# Nanobody mutations against an Asp23/Gls24 family protein

The target is an Asp23/Gls24 family envelope stress response protein from Actinomycetes.

Target sequence: MSSDEAPDQAEAVATAVLAVPGVHSLHAGLLGEAATYLPGRRVNGVRLGADDCEVHVVLAWDVPVLETADRVRVAVEPLVAGPVHVTVEDLAPQADQP

Starting nanobody, numbered sequentially along the chain: DVQLVESGGGLVHPGGSLRLSCAASGRTFSIPLMGWFRQAPGKDREFVAAITWSVGVPYYADSVQGRFTISRDNDKNSVYLQMNSLKPEDTAVYYCAAANEVIKVTDAEKYSYWGRGTQVTVSS

In silico complex, binder last:
């Protein structure tokens, strides 16, 4: 089953993803399947498996999608033990742009 | 509830160093992120640095990268900001902040708890 460290690790991964330039937000998937659930809250867009890590993102619409997704993978790799799978769920305008 | 108290501010020469401390008390167990913001006279509050509590991953504003180091001490429920190579433009009130959920580290409006601030002045 999932790691005993999942709450701490999921939050650290999510923070790292959100810090990558061009990432708008994290996305839990249509059914919430790409989230880590905690008491009274959830961490969207991060699923920590036994052997891998999934991150699901919404990117800013004007960024190079493949390069930005790769930067997300690179940012998460030192925080987890296995491969990192990045899914771009959608594109959106940046929240702080006019 | 969480209370944050900053200390370590003061007057320093350009090129000098200061170490800021922020002691957290109260219900600190569930705080994923703590950080530092600053506000200079006539300017908006700006992000300086943040650190994830459990894993200790640091984040810095471009303007301080390489000069400032954020760290934490779990035993003392404290975070620190080591400020080296200080410049007059670093002059500001520095605020400690904490979030109770995962946020973009630069989004000041998303931090739930704030200290009262400590003055840093860089002057000859």
């Amino acid at each position: 089953m999932s790691s005993d460290e999942a709450p701490d690790q999921a939050e650290a991964v999510a923070t790292a993803v959100l810090a990558v330039p061009g990432v708008h937000s994290l996305h839990a998937g249509l059914l919430g399947e790409a989230a880590t659930y905690l008491p009274g809250r959830r961490v969207n867009g991060v699923r920590l498996g036994a052997d891998d890590c999934e991150v699901h993102v919404v990117l800013a619409w004007d960024v190079p999608v493949l390069e930005t997704a790769d930067r997300v993978r690179v940012a998460v790799e030192p925080l987890v033990a296995g491969p990192v799978h990045v899914t771009v769920e959608d594109l959106a305008p940046q929240a702080d742009q006019p | 509830d969480v209370q944050l108290v900053e200390s370590g501010g003061g007057l320093v020469h350009p090129g000098g160093s200061l170490r800021l401390s922020c002691a957290a008390s109260g219900r600190t167990f569930s705080i994923p992120l703590m950080g530092w913001f600053r506000q200079a006279p006539g300017k908006d509050r700006e992000f300086v640095a943040a650190i994830t509590w459990s894993v200790g991953v640091p984040y810095y504003a471009d303007s301080v990268q390489g000069r400032f180091t954020i760290s934490r001490d779990n035993d003392k429920n404290s975070v620190y900001l080591q400020m080296n190579s200080l410049k007059p433009e670093d002059t500001a009130v520095y605020y400690c902040a904490a979030a109770n959920e995962v946020i973009k580290v630069t989004d000041a409006e998303k931090y739930s708890y704030w200290g009262r601030g400590t003055q840093v002045t860089v002057s000859s």

Every structure and binding effect described here is a computer prediction rather than a measurement.

## CDR2 and its neighbouring loops

True or false: the nanobody carrying S54->H and K104->F is predicted to bind less tightly than the starting design, our first incumbent. True, it is. In CDR2, S54 hydrogen-bonds to the target's D8. In CDR3, K104 lies against the target's L18 and hydrogen-bonds to the backbone of V23, which phenylalanine's side chain cannot do. The variant has no reliable placement on the target, so its own contacts are unknown.

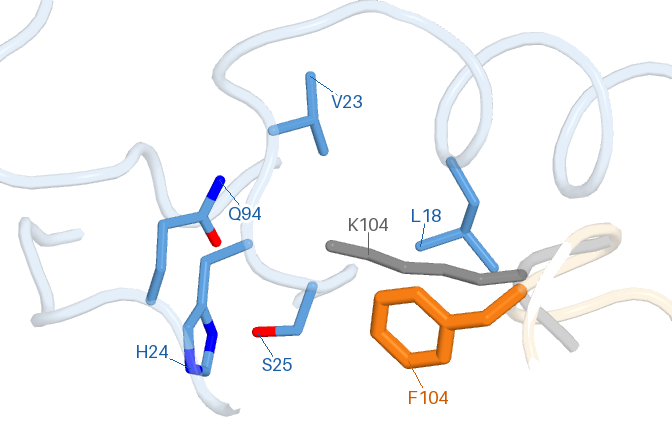
K104->F overlaid on the incumbent's pose near the target's L18, V23 and H24, with the old side chain gray, the new one orange and target residues blue. The close-ups each come from a single predicted structure, whose polar contacts are dashed; the text goes by what most predictions agree on, which may be fewer bonds.

Does predicted binding survive S54->R and Y59->K intact? No, it weakens, and the binding mode becomes uncertain. Y59 in CDR2 covers the target's helical T15, A16 and A19 and hydrogen-bonds to the A16 backbone. A flexible, charged lysine may suit that small, uncharged patch poorly, though position 54 changes too.

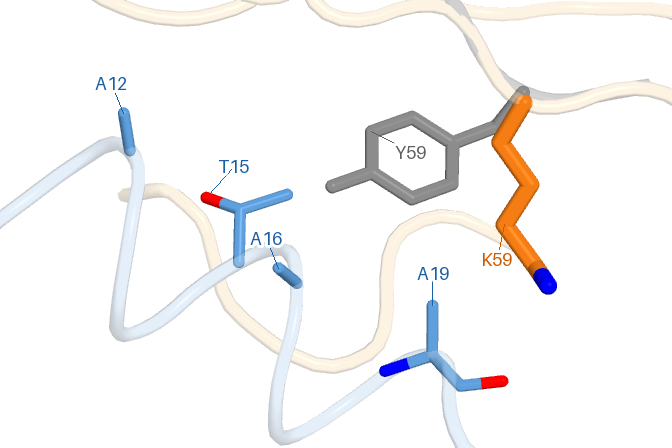
Y59->K overlaid on the incumbent's pose beside the target's T15, A16 and A19.

Claim: the S30->H, S54->R variant and the incumbent are predicted to bind about equally. True or false? False; the variant is expected to bind better and becomes the incumbent. R54 replaces serine's hydrogen bond with a salt bridge to the target's D8. In CDR1, where S30 had no lasting contact, H30 packs against and hydrogen-bonds to the target's R41. The binder's V57 also reaches the target's L79. Either mutation could explain the gain, but arginine at 54 is evidently tolerated, casting suspicion on K59 in the previous variant.

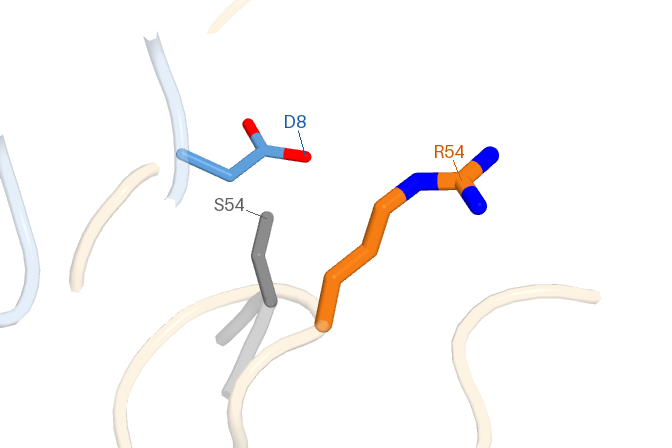
S54->R beside the target's D8.

## Along the target's helix

True or false: the I103->L, V105->I variant is predicted to bind less tightly than the incumbent. True, and by a wide margin. These CDR3 residues only graze the target, I103 at T15 and L18, and V105 at T15. Such faint contacts do not explain why two conservative swaps leave no dependable pose. Perhaps these side chains shape the loop.

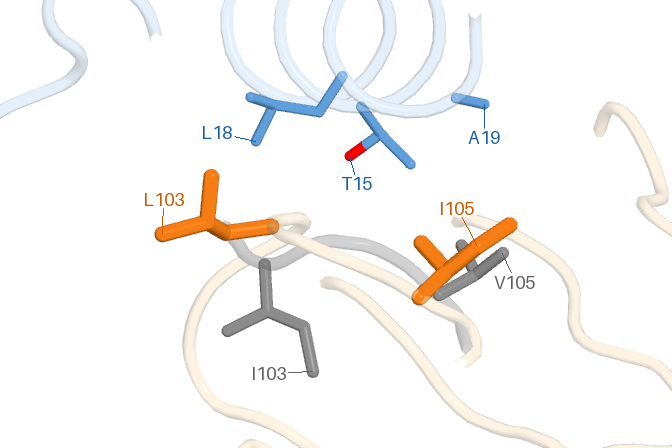
I103->L and V105->I overlaid on the incumbent's pose near the target's T15, L18 and A19.

Does modelled binding come through P32->E and R54->N intact? No, it weakens. P32 in CDR1 rests against the target's E11, and glutamate keeps that contact but brings two negative charges together. N54 still hydrogen-bonds to the target's D8 but cannot form a salt bridge, and the binder's H30 stops packing against the target's R41. Both mutations plausibly make a poorer match for this acidic surface.

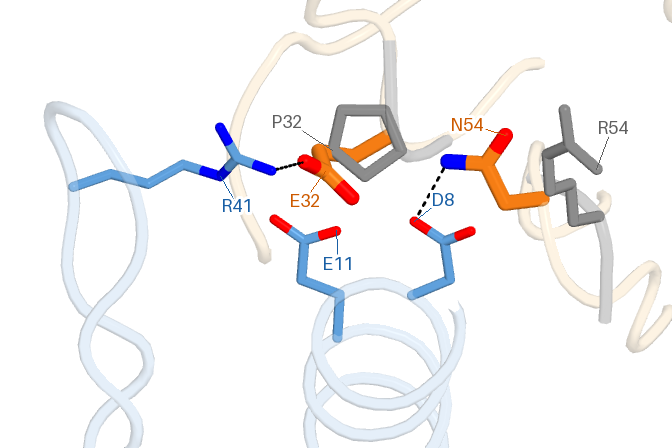
P32->E and R54->N with the target's D8, E11 and R41.

Claim: the variant with V55->I, N100->D and I103->L matches the incumbent in predicted binding. True or false? False; it is predicted to bind far worse, with no trustworthy pose. V55 in CDR2 sits against the target's D8 and A12, where a larger residue might be crowded, while N100 in CDR3 has no stable contact. I103->L recurs from an earlier large loss, making it a suspect without isolating it.

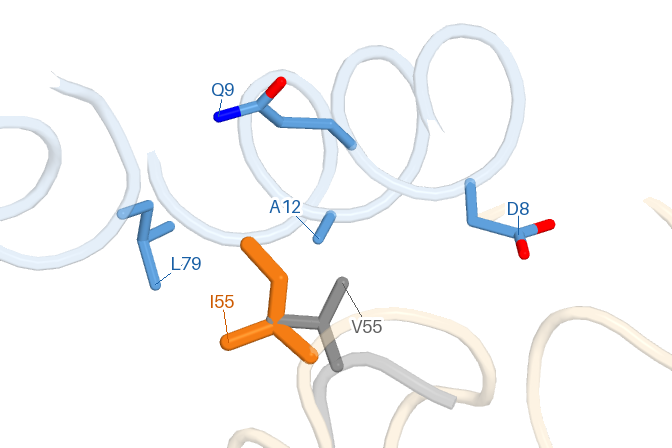
V55->I overlaid on the incumbent's pose among the target's D8, Q9, A12 and L79.

True or false: I103->W alone gives weaker predicted binding than the incumbent. True, much weaker, and the nanobody cannot be placed with any certainty. Although I103 merely brushes the target's T15 and L18, this mutation shows that the position matters. Tryptophan may be too bulky for the space or may distort CDR3.

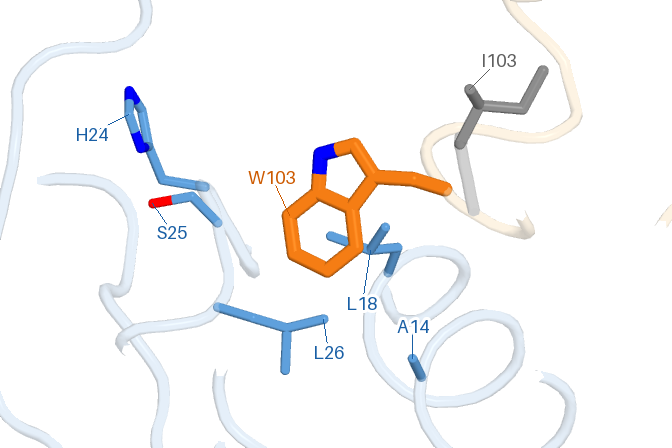
I103->W overlaid on the incumbent's pose near the target's A14, L18, H24 and L26.

Does predicted binding survive F29->L and Y59->F intact? Yes, and it improves, so both mutations enter the incumbent. Position 29 in CDR1 makes no consistent contact before or after. F59 loses tyrosine's hydrogen bond to the target's A16 backbone but still covers T15, A16 and A19, and the binder's T52 gains contact with the target's A12. The hydroxyl appears dispensable, although the gain cannot be assigned to either mutation.

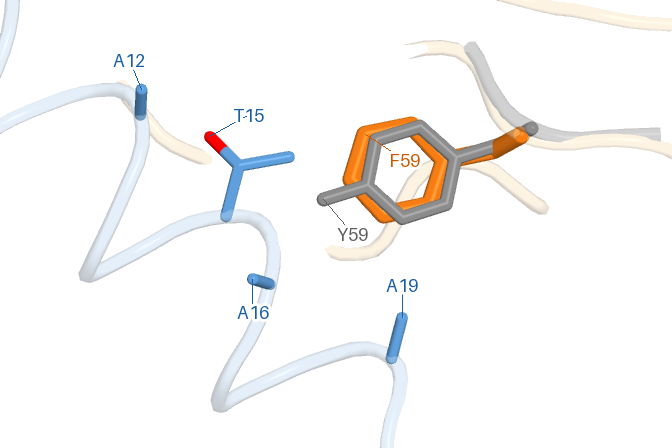
Y59->F with the target's A12, T15, A16 and A19.

Claim: the F59->I, I103->F variant and the incumbent are expected to bind about equally. True or false? False; predicted binding is far worse, and no clear pose emerges. Isoleucine at 59 cannot offer a flat ring to the target's T15, A16 and A19, while phenylalanine again adds bulk at 103. Either could be responsible.

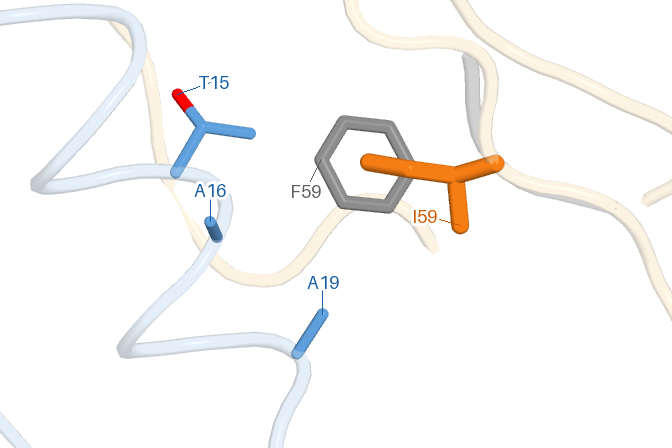
F59->I overlaid on the incumbent's pose beside the target's T15, A16 and A19.

## CDR3 beside the target's T15 and L18

True or false: the V105->S variant is predicted to bind less tightly than the incumbent. True, far less tightly, with no settled binding mode. Valine's light touch on the target's T15 hardly accounts for this. Its branched, nonpolar side chain may support CDR3 in a way that small, polar serine cannot.

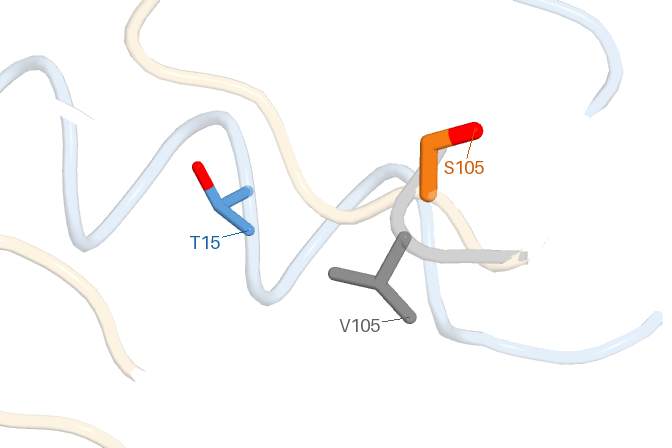
V105->S overlaid on the incumbent's pose near the target's T15.

Does computed binding survive K104->R intact? Yes, and it improves, making this variant the incumbent. Lysine packed against the target's L18 and hydrogen-bonded to the V23 backbone. Arginine instead hydrogen-bonds to the backbone of L18, V23 and H24. The charge is unchanged, so the likely advantage is its broad guanidinium group, which can donate to several carbonyls at once.

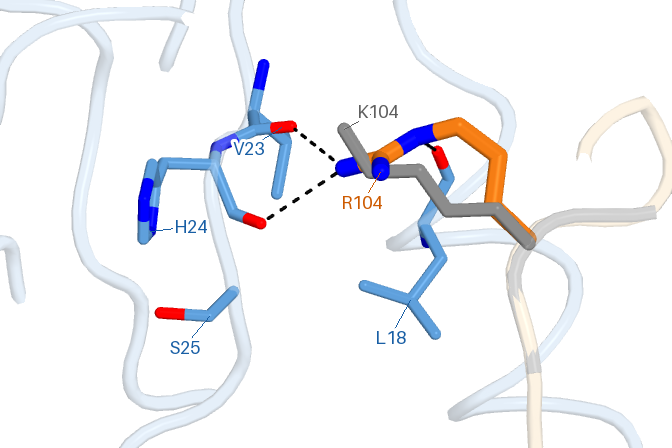
K104->R with the target's L18, V23 and H24.

Claim: the R104->G variant and the incumbent have about equal predicted binding. True or false? False; the variant is expected to bind far worse and lacks a credible pose. Glycine removes the side chain that reached the target's backbone at L18, V23 and H24, and may loosen the loop too. This supports reading R104 as an anchor.

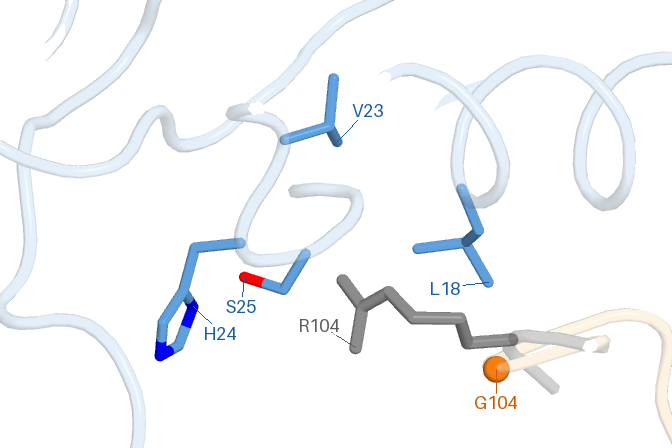
R104->G overlaid on the incumbent's pose near the target's L18, V23 and H24.

## Across the three CDRs

True or false: P32->I, V57->I and N100->S together weaken predicted binding. True, they do. I32 keeps proline's contact with the target's E11, I57 in CDR2 keeps valine's with L79, and S100 just skims R41. The binder's H30 loses its hydrogen bond to that arginine, which may contribute, but the contacts single out no mutation.

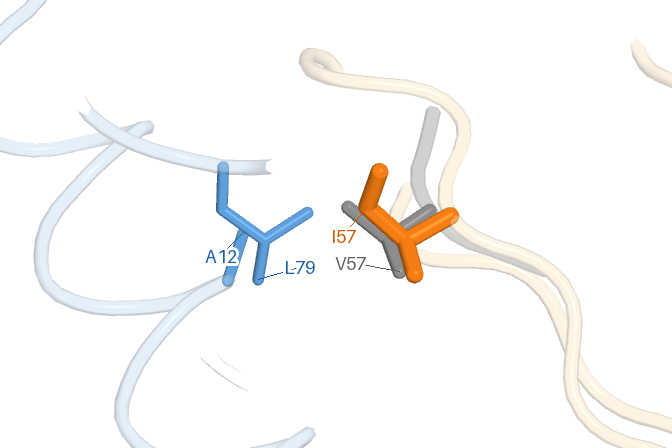
V57->I beside the target's A12 and L79.

Does predicted binding withstand F59->I, I103->Q and R104->K? No, it weakens sharply, and the pose is unresolved. The variant removes the ring over the target's T15, A16 and A19, makes position 103 polar, and restores the lysine that arginine outperformed. All could contribute.

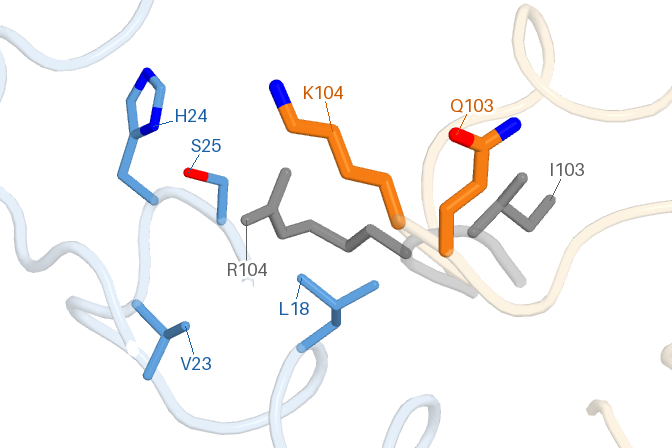
R104->K and I103->Q overlaid on the incumbent's pose near the target's L18, V23 and H24.

Claim: the L33->F, F59->T variant is predicted to bind about as well as the incumbent. True or false? False; it is modelled as far worse, without a convincing placement. L33 in CDR1 only grazes the target's T15, and phenylalanine adds bulk there. Threonine probably covers less of the target's T15, A16 and A19 than F59 does. Every variant lacking a ring at 59 has lost ground, though always with other mutations present.

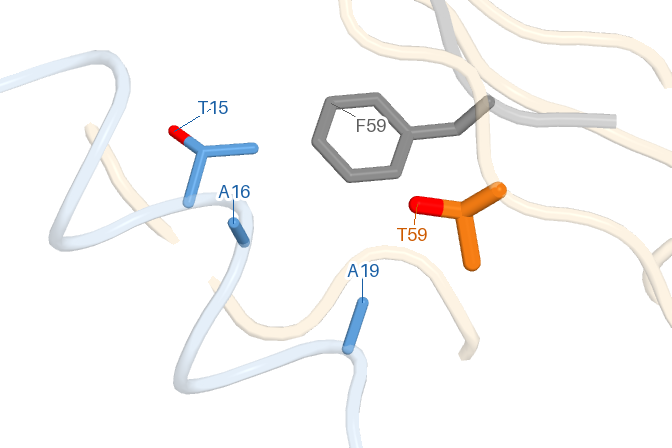
F59->T with the target's T15, A16 and A19.

True or false: the variant with P32->I, T52->I and N100->S is predicted to bind less tightly than the incumbent. False; it is expected to bind more tightly and takes over as incumbent. I52 in CDR2 extends threonine's packing on the target's A12 and T15 to A16. I32 touches the target's P7 as well as E11, while position 100 still lacks a lasting contact.

The pose also shifts. The binder's L33 settles against the target's T15, and R54 trades its D8 salt bridge for hydrogen bonds to the target's Q9 and P7 backbone. The binder's V55 and V57 leave the target's D8 and L79, respectively. P32->I and N100->S lost ground when combined with V57->I, so nonpolar I52 against the alanines is a plausible source of the gain, though it is never tested alone.

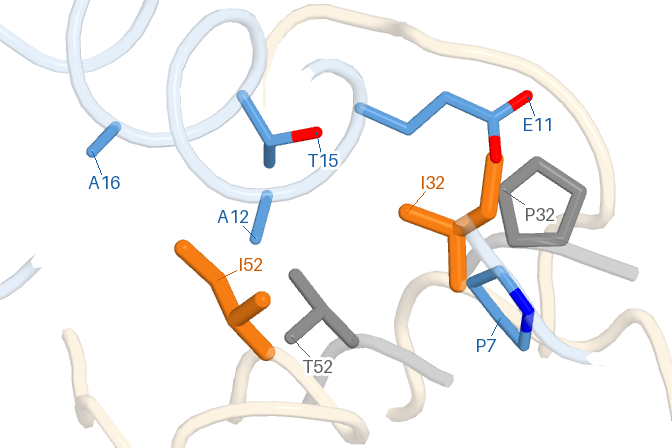
T52->I and P32->I with the target's P7, E11, A12, T15 and A16.

Does modelled binding survive R27->K and I52->S intact? No, it weakens greatly. In CDR1, K27 does not keep arginine's salt bridge to the target's D4. S52 only brushes the target's A12, where isoleucine covered A12, T15 and A16. The pose moves again: the binder's V55, V57 and F59 regain the target's D8, L79 and T15, but I32 and R54 lose hold of its P7, and L33 of its T15. Both the lost charge pair and the lost packing may matter.

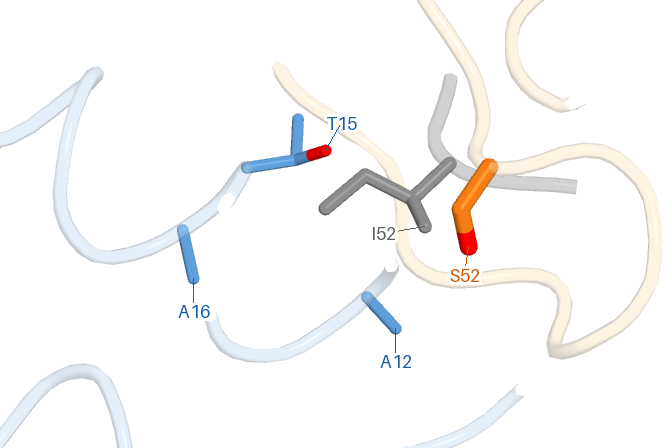
I52->S beside the target's A12, T15 and A16.

Claim: the V105->D variant and the incumbent are predicted to bind about equally. True or false? False; the variant is expected to bind far worse, and its placement is unreliable. V105 now rests against the target's A19, a nonpolar partner ill suited to aspartate. Together with the serine result, this suggests that the position needs a hydrophobic side chain.

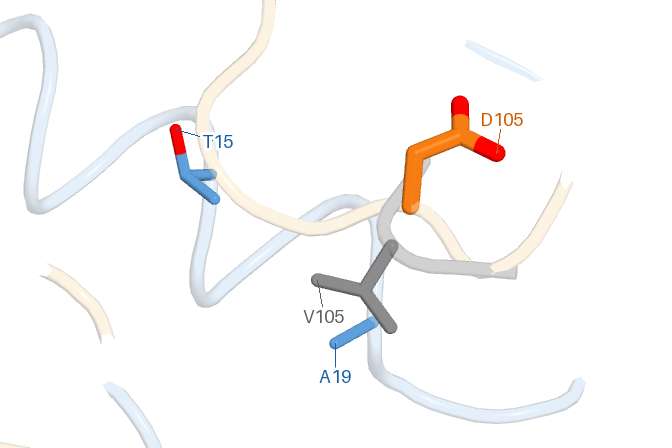
V105->D overlaid on the incumbent's pose near the target's T15 and A19.

## What this target wants

The best design carries F29->L, S30->H, P32->I, T52->I, S54->R, Y59->F, N100->S and K104->R. It is predicted to bind far better than the starting nanobody, with a confidently modelled interface.

Final sequence: DVQLVESGGGLVHPGGSLRLSCAASGRTLHIILMGWFRQAPGKDREFVAAIIWRVGVPFYADSVQGRFTISRDNDKNSVYLQMNSLKPEDTAVYYCAAASEVIRVTDAEKYSYWGRGTQVTVSS

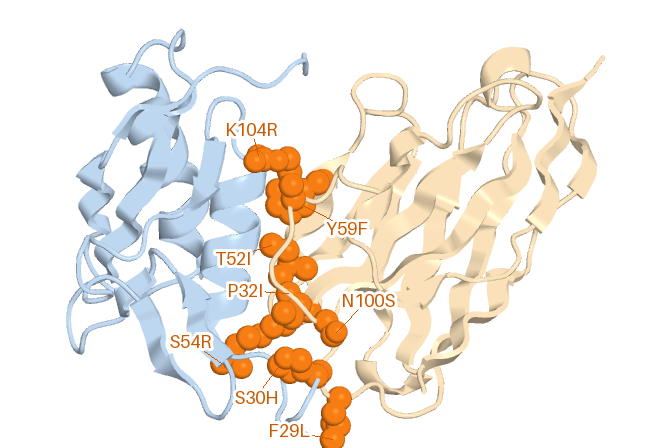
The final complex, with the target pale blue, the nanobody pale orange and side chains that differ from the start shown as orange spheres.

The predictions favor nonpolar side chains along the target's helix. The binder's I52 covers A12, T15 and A16, supported by L33 on T15, V55 on A12 and L79, and V102 on E11 and A14. Its aromatic F59 and compact V105 meet the target's A19.

Around that core, they favor arginines. The binder's R104, whose benefit is shown by single mutations, hydrogen-bonds to the target's backbone at L18, V23 and H24. R54 engages the target's P7, D8, Q9 and A12, and R27 pairs with its D4. Nearby, the binder's L29 rests on the target's D4, and I32 on P7 and E11.

The predictions argue most directly against tryptophan at binder position 103, glycine at 104, and serine or aspartate at 105. Combined mutations also warn against an acid facing the target's E11, serine at 52, loss of the ring at 59, and any tested replacement of I103, however faint its contacts look.